Scientist: The target is a 2'-5' RNA ligase family protein from the Bacteroidota/Chlorobiota group.

Target sequence: MLSDSEPHTSGYSVWLTFGRAEKELAKLIAQLSRRLNTPVFRPHITLAGQINAGSRSLLEITSWLASVTDPFKVRCTQFGSEPSWFRTLFLEVALSTPLRDLRKLTEKHLPLANPSFLPHISLVYGNLEDKTRNQIISELDSMLPFSADVTAITIMKTEGPAPVWHPIKEFELGN

Starting minibinder: MKKNFIKRLIFKIFIKYNYGKGGNLKKMTIKEFEEIYKDVKKEFGDNADAEDVFKFLKKKYPKYFE

Co-folded model of the target and the binder:
Amino acid sequence: MLSDSEPHTSGYSVWLTFGRAEKELAKLIAQLSRRLNTPVFRPHITLAGQINAGSRSLLEITSWLASVTDPFKVRCTQFGSEPSWFRTLFLEVALSTPLRDLRKLTEKHLPLANPSFLPHISLVYGNLEDKTRNQIISELDSMLPFSADVTAITIMKTEGPAPVWHPIKEFELGN
Amino acid sequence: MKKNFIKRLIFKIFIKYNYGKGGNLKKMTIKEFEEIYKDVKKEFGDNADAEDVFKFLKKKYPKYFE
Repeated sequence: MLSDSEPHTSGYSVWLTFGRAEKELAKLIAQLSRRLNTPVFRPHITLAGQINAGSRSLLEITSWLASVTDPFKVRCTQFGSEPSWFRTLFLEVALSTPLRDLRKLTEKHLPLANPSFLPHISLVYGNLEDKTRNQIISELDSMLPFSADVTAITIMKTEGPAPVWHPIKEFELGN
Repeated sequence: MKKNFIKRLIFKIFIKYNYGKGGNLKKMTIKEFEEIYKDVKKEFGDNADAEDVFKFLKKKYPKYFE
């Protein structure tokens, strides 16, 4: 799909968010956004996207998910790309046991629009020419392997374009 | 002291027991988990030991160990 405009999103999303790595990733995303004139967004792994659930039940379920989950490390060894606005350039995230367990628990308790789980950390939203994308990947290759601690589960209002997305509540892991 | 330690302990016991056995955690609701948590806290307070909690859970809630 080749659209010059950002796709519409609706509802809430549940994101895995980072501790010390957040600042580093946010800098990279901002630098790429400025270079490419693309949206800025907070670094995250989407645990569950565009959920049509009442905010009260989402808060209760997400609070509980966080209460039973230890902080855990994620590892990225490859970049990925798809012909999709929200997946045009990302770090692939290894599906480790704690991440898999958390996703299975999430699938059980939240109504998921997409049953497929391909964990990733997006670096760029938008449409990129292959040559530009490959150049960026070459420039960033030295950051791999990349590791980050997931330290929170954050509920986001992901309605409308990415610049207006905002957090609703953050639940710290290991508390 | 971590406020959710007992909840994480209970969850780890269920995951560890069910890992590799093909066990199914799909049937436990949040309400059921919270009831189990209350029972563990009533029995052991804040001084829960993993071996003691495992034995307690297996005795009182055997359906989650099949």

All structures and changes in binding here are computed predictions, not measurements.

The first candidate carries Phe11→Met in the binder's first helix. What happens?

Colleague: The starting design has no reliable pose, so Phe11 has no known partners. The candidate ranks far higher and becomes the template for further mutations. Met11 lies against target Trp64, Val68 and Leu105, suggesting that a flexible nonpolar chain fits this patch better than a rigid ring.

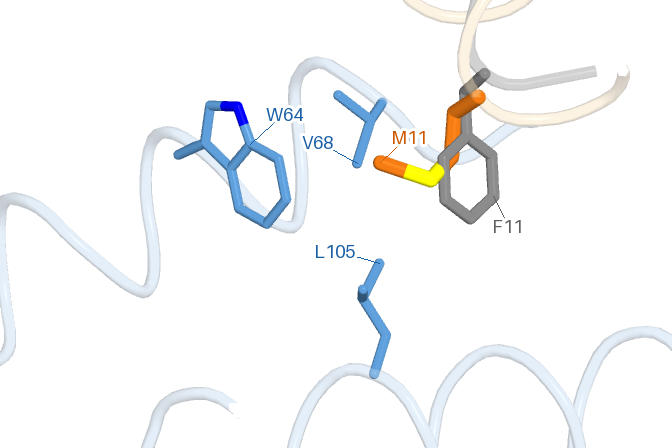
Phe11→Met beside target Trp64, Val68 and Leu105, with the old side chain gray, the new one orange and target residues blue. Throughout, dashed lines are the polar contacts of just the one model drawn; the text goes by what most predictions agree on, which may be fewer bonds.

Scientist: What about Lys2→Phe, Asn24→Trp and Lys27→Glu, all in binder loops?

Colleague: The originals only graze the target: Lys2 at Gly174 and Asn175, Asn24 at Lys104, Lys27 at Lys108. This candidate is inferior by the score. Phe2 rests on Gly174, but the other two remain peripheral, and binder Tyr19 leaves target Asp101. The added bulk apparently gains little.

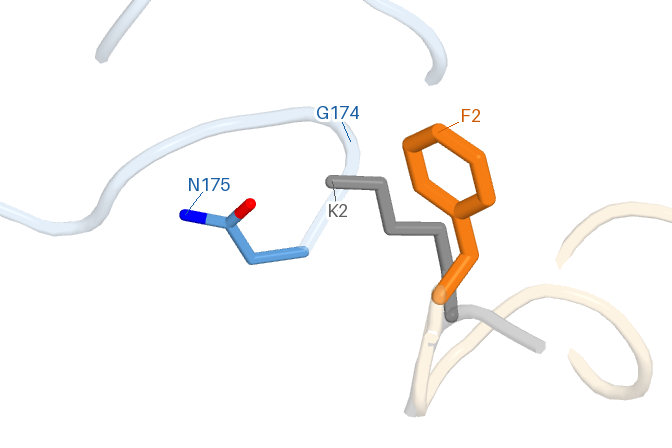
Lys2→Phe with target Gly174 and Asn175.

Scientist: And Lys2→Met with Tyr19→Glu?

Colleague: Lys2 is marginal, while Tyr19, in the first helix, leans on target Asp101 and Lys104. The pair ranks lower. Glu19 forms a salt bridge with target Arg100, but binder Arg8 loses its hydrogen bond to the target's Asn175 backbone. An acid so near Asp101 may be unwelcome, though Met2 could also contribute.

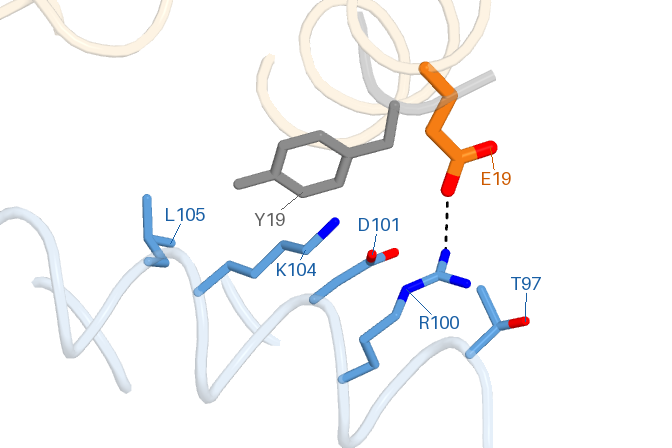
Tyr19→Glu near target Arg100, Asp101 and Lys104.

Scientist: How does Leu25→Val fare alone?

Colleague: This loop leucine hydrogen-bonds to target Lys108 through its backbone. The candidate ranks about level, so the template stays. Val25 just brushes Lys108 and binder Tyr19 slips off target Asp101, so those contacts seem to matter little here.

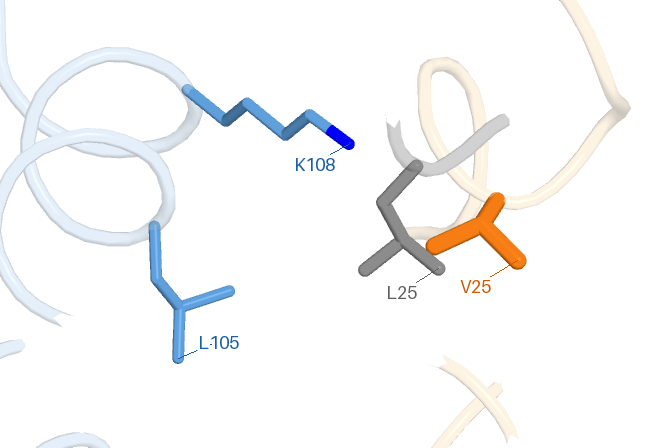
Leu25→Val with target Leu105 and Lys108.

Scientist: Next come Asn4→Phe, Met11→Asn and Tyr19→Leu.

Colleague: Asn4, in the opening loop, touches target Ser67 and hydrogen-bonds to the Asn175 backbone. Met11 covers the nonpolar patch, and Tyr19 meets target Asp101 and Lys104. By the score, the result is far inferior. Asn11 bonds to the target's Val68 backbone but abandons Trp64 and Leu105. Leu19 makes little contact, and neither Phe4 nor binder Arg8 bonds to Asn175. Losing both nonpolar packing and hydrogen bonds probably explains it.

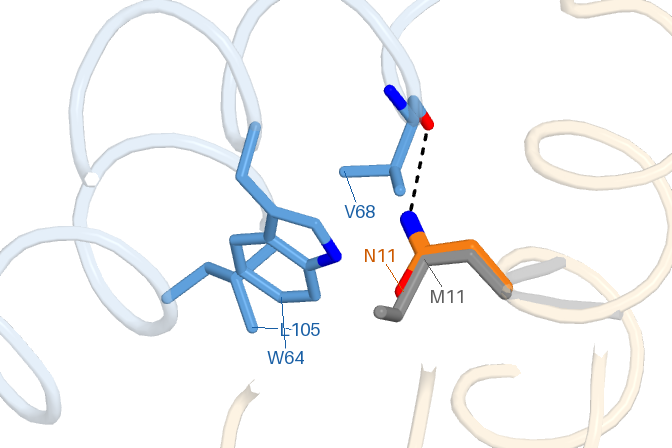
Met11→Asn beside target Trp64, Val68 and Leu105.

Scientist: What do Lys12→Asp and Asn24→Asp do?

Colleague: Lys12, in the first helix, has a salt bridge with target Asp70, and Asn24 skims target Lys104. This one ranks much lower. Asp12 finds no lasting partner, and Asp24 hardly reaches target Lys108. Turning an attraction to Asp70 into repulsion is a plausible cause, though it isn't isolated.

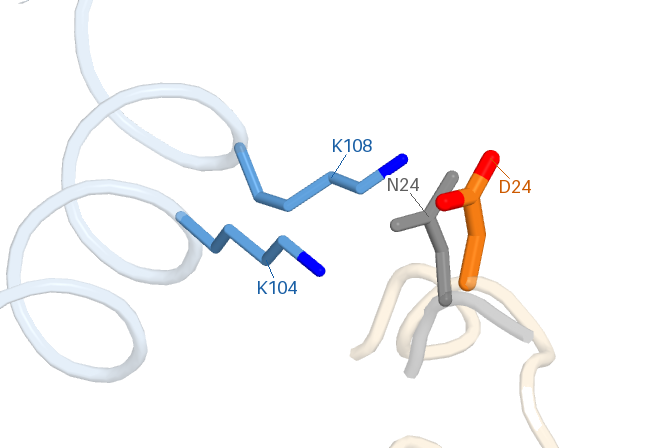
Asn24→Asp near target Lys104 and Lys108.

Scientist: Consider Lys7→Glu, Ile30→Met and Phe33→Trp.

Colleague: Lys7 lightly touches target Ser67 and Val68. From the second helix, Ile30 sits against target Ile61 and Trp64, and Phe33 against Trp64 and Val68. The candidate is greatly inferior by the score, with no dependable pose. The packing around Trp64 may not tolerate reshaping, but no contacts are available to confirm that.

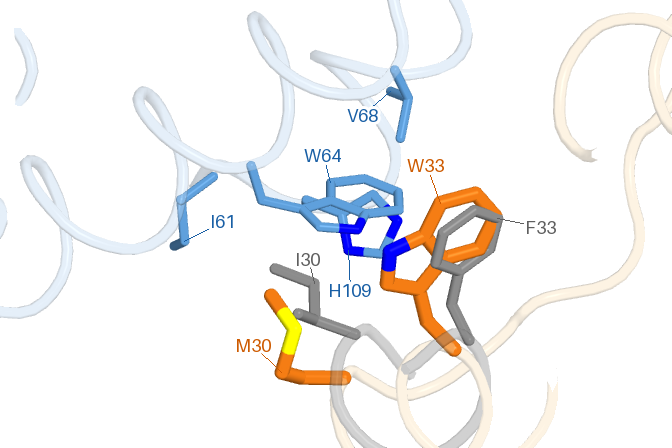
Ile30→Met and Phe33→Trp, overlaid on the template's pose, with target Ile61, Trp64, Val68 and His109.

Scientist: How about Phe5→Leu, Leu25→Glu and Ile30→Leu?

Colleague: Phe5 grazes target Asn175, Leu25 has its backbone bond to Lys108, and Ile30 meets Ile61 and Trp64. Together the mutations rank far lower. Leu30 keeps both partners and adds target His109, but Leu5 loses contact and Glu25 only skims Lys108. Binder Asn4 and Arg8 each lose a bond to the Asn175 backbone, which may outweigh the added packing.

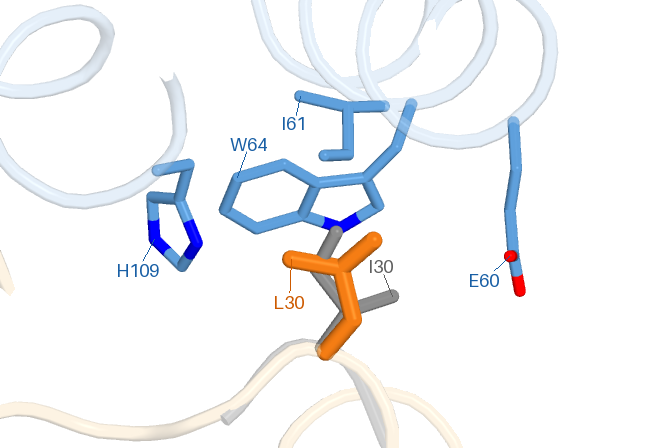
Ile30→Leu among target Ile61, Trp64 and His109.

Scientist: Suppose Asn4→Phe and Tyr19→Leu come with Ile30→Thr.

Colleague: On the target, Asn4 holds Ser67 and Asn175, Tyr19 touches Asp101 and Lys104, and Ile30 covers Ile61 and Trp64. The score puts this candidate far lower, and its placement is uncertain. Disturbing three separate sites may simply be too much.

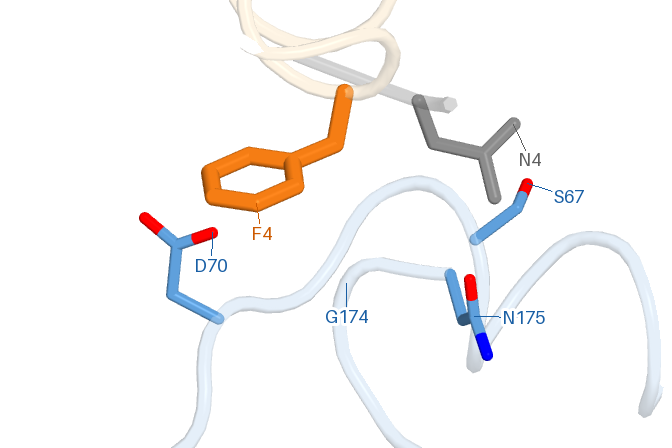
Asn4→Phe near target Ser67, Gly174 and Asn175.

Scientist: And Ile30→Thr with Lys2→Pro and Lys3→Glu?

Colleague: Both lysines only brush the target's chain end, while Ile30 sits on its Ile61 and Trp64. The candidate is markedly inferior by the score and lacks a trustworthy pose. Smaller, more polar threonine probably suits that nonpolar surface poorly, though the loop mutations could also hurt.

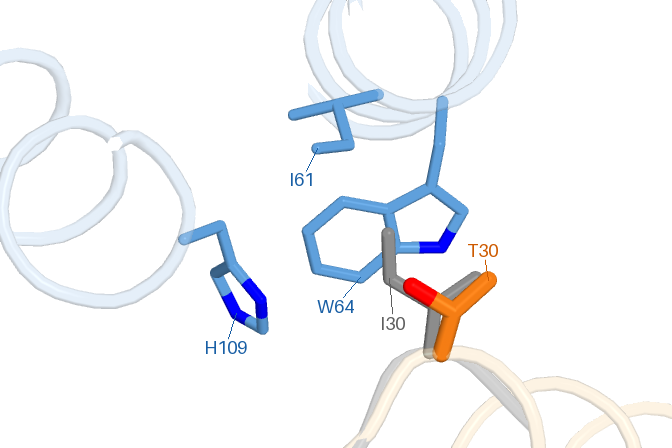
Ile30→Thr, overlaid on the template's pose, with target Ile61, Trp64 and His109.

Scientist: What follows from Asn4→Gly and Arg8→Lys?

Colleague: Both originals hydrogen-bond to the target's Asn175 backbone. Arg8, in the first helix, also lies along target Val68, Thr69, Asp70 and Gly174, with a salt bridge to Asp70. The pair ranks far lower, and no clear pose emerges. Lysine keeps the charge but lacks arginine's broad hydrogen-bonding head, and glycine may loosen the loop.

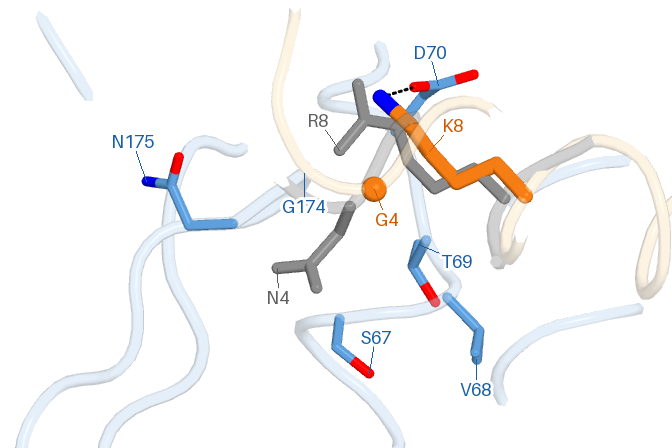
Arg8→Lys and Asn4→Gly near target Ser67, Asp70 and Asn175.

Scientist: Now take Leu25→Val, Lys26→Pro and Met28→Ile, all in one binder loop.

Colleague: Leu25 has its backbone bond to target Lys108, Lys26 grazes that residue, and Met28 grazes target His109. This candidate is superior by the score and becomes the template. Val25 nestles among target Asp101, Lys104, Leu105 and Lys108, and the Ile28 backbone bonds to His109, though binder Tyr19 leaves Lys104. Pro26 hardly touches the target but may stiffen the loop. Since valine alone made no real difference, its new neighbours probably help seat it.

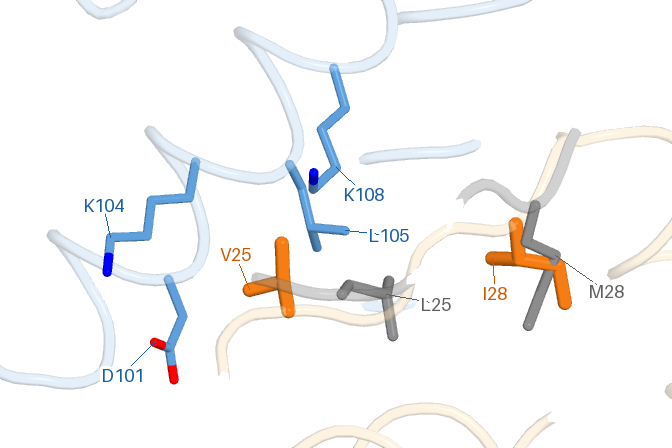
Leu25→Val and Met28→Ile with target Asp101, Lys104, Leu105 and Lys108.

Scientist: On that template, what about Asn4→Met, Arg8→Phe and Tyr19→Asp?

Colleague: Asn4 and Arg8 grip the target's chain end, Arg8 also pairs with Asp70, and Tyr19 now hydrogen-bonds to target Asp101. The candidate ranks much lower, without a reliable pose. Phenylalanine cannot replace the salt bridge and Asp19 could repel Asp101, so several causes are plausible.

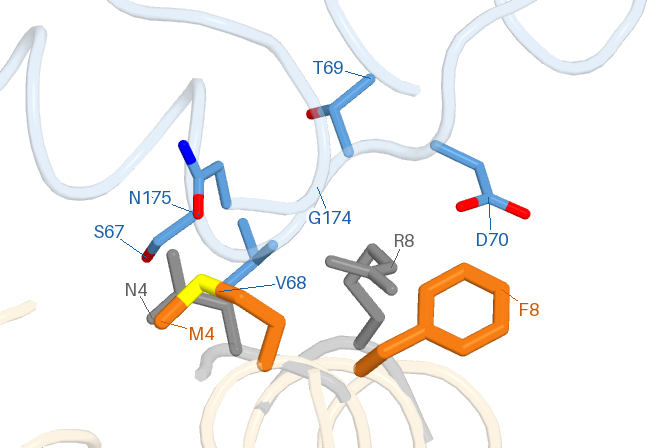
Arg8→Phe and Asn4→Met near target Ser67, Asp70 and Asn175.

Scientist: And Tyr19→Lys with Lys27→Asn?

Colleague: Tyr19 bonds to and rests on target Asp101, while Lys27 has no stable contact. The pair ranks higher, making it the new template. Lys19 forms a salt bridge with Asp101, despite the like charge of target Arg100 nearby. Asn27 merely brushes target Lys108, so the bridge is the likelier cause, although removing a positive charge near Lys108 could help too.

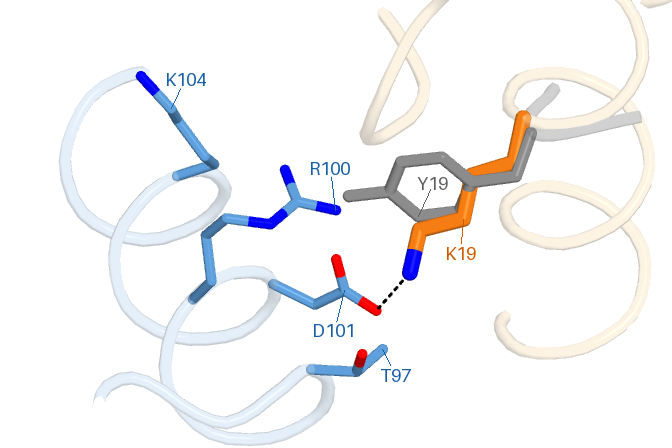
Tyr19→Lys near target Arg100, Asp101 and Lys104.

Scientist: What does Arg8→His do by itself?

Colleague: Arg8 spans target Val68 to Asp70 and Gly174, with its salt bridge and its bond to Asn175. Histidine is inferior by the score. It hydrogen-bonds to target Asp70 and the Ser67 backbone but no longer reaches Gly174 or Asn175. Binder Lys2 shifts from Asn175 to a salt bridge with Asp70. Arginine's length and charge together seem to matter.

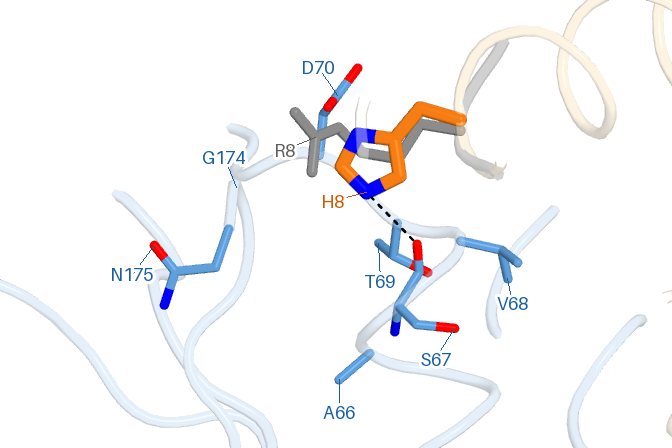
Arg8→His among target Ser67, Val68, Asp70 and Asn175.

Scientist: What if Lys19→Tyr and Val25→Leu restore those two original residues?

Colleague: Lys19 pairs with target Asp101, and Val25 contacts Asp101, Lys104, Leu105 and Lys108. The reversion ranks lower. Tyr19 hydrogen-bonds to target Arg100 and Asp101, but Leu25 and binder Ile15 lose Asp101, Ile28 loses its bond to His109, and Lys2 leaves Asn175. The salt bridge and compact valine likely suit this loop arrangement better.

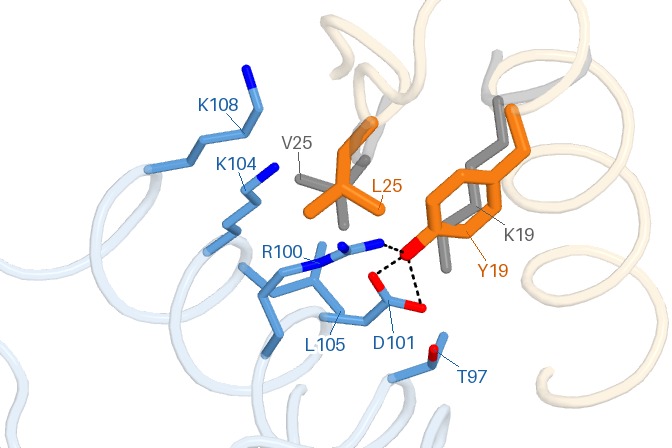
Val25→Leu and Lys19→Tyr near target Arg100, Asp101, Leu105 and Lys108.

Scientist: How do Lys7→Leu, Ile15→Leu and Ile30→Thr compare?

Colleague: On the target, Lys7 touches Ser67, Ile15 touches Asp101, and Ile30 covers Ile61 and Trp64. By the score, this candidate is far inferior. Leu15 keeps its partner, but Leu7 makes only light contact and Thr30 loses Ile61. Binder Lys19 loses its salt bridge, and Lys2 and Asn4 loosen from Asn175. Poorer packing at position 30 may unsettle the wider interface, but that mutation never appears alone.

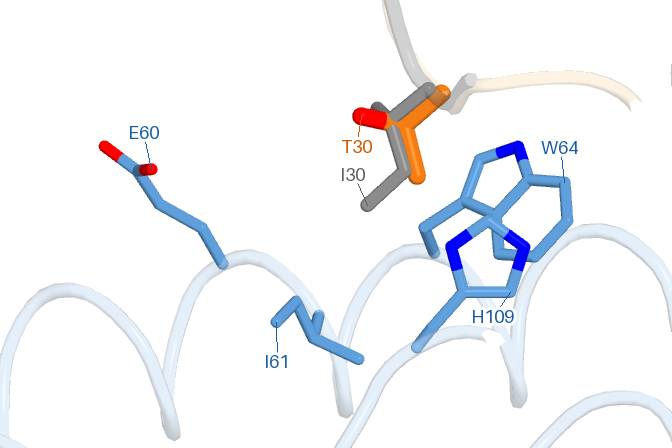
Ile30→Thr beside target Ile61, Trp64 and His109.

Scientist: Which design is best overall?

Colleague: The template carrying Phe11→Met, Tyr19→Lys, Leu25→Val, Lys26→Pro, Lys27→Asn and Met28→Ile. It ranks far higher than the start, and its interface is predicted with confidence.

Final sequence: MKKNFIKRLIMKIFIKYNKGKGGNVPNITIKEFEEIYKDVKKEFGDNADAEDVFKFLKKKYPKYFE

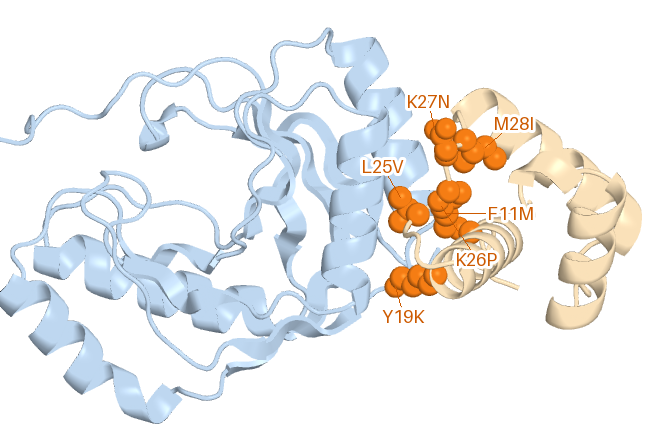
The final complex, with the target pale blue, the binder pale orange and side chains that differ from the start as orange spheres.

Scientist: So what does this target want from a binder?

Colleague: The predictions favor nonpolar cover for target Ile61, Trp64, Val68 and Leu105, supplied by binder Met11, Ile30 and Phe33. Flexible methionine at 11 has the clearest support. Around that core they favor positive side chains facing target acids: Arg8 and Lys12 at Asp70, and Lys19 at Asp101. Binder Asn4 and Arg8 hydrogen-bond to the target's Asn175 backbone, while compact Val25, in a loop with Pro26 and Ile28, fits beside target Leu105 and Lys108.

They disfavor the original phenylalanine at binder position 11 and histidine at 8. With less certainty, because those mutations came in groups, they argue against acids at 12 or 19, polar residues at 11 or 30, replacing Asn4, and reshaping the side chains at 30 and 33.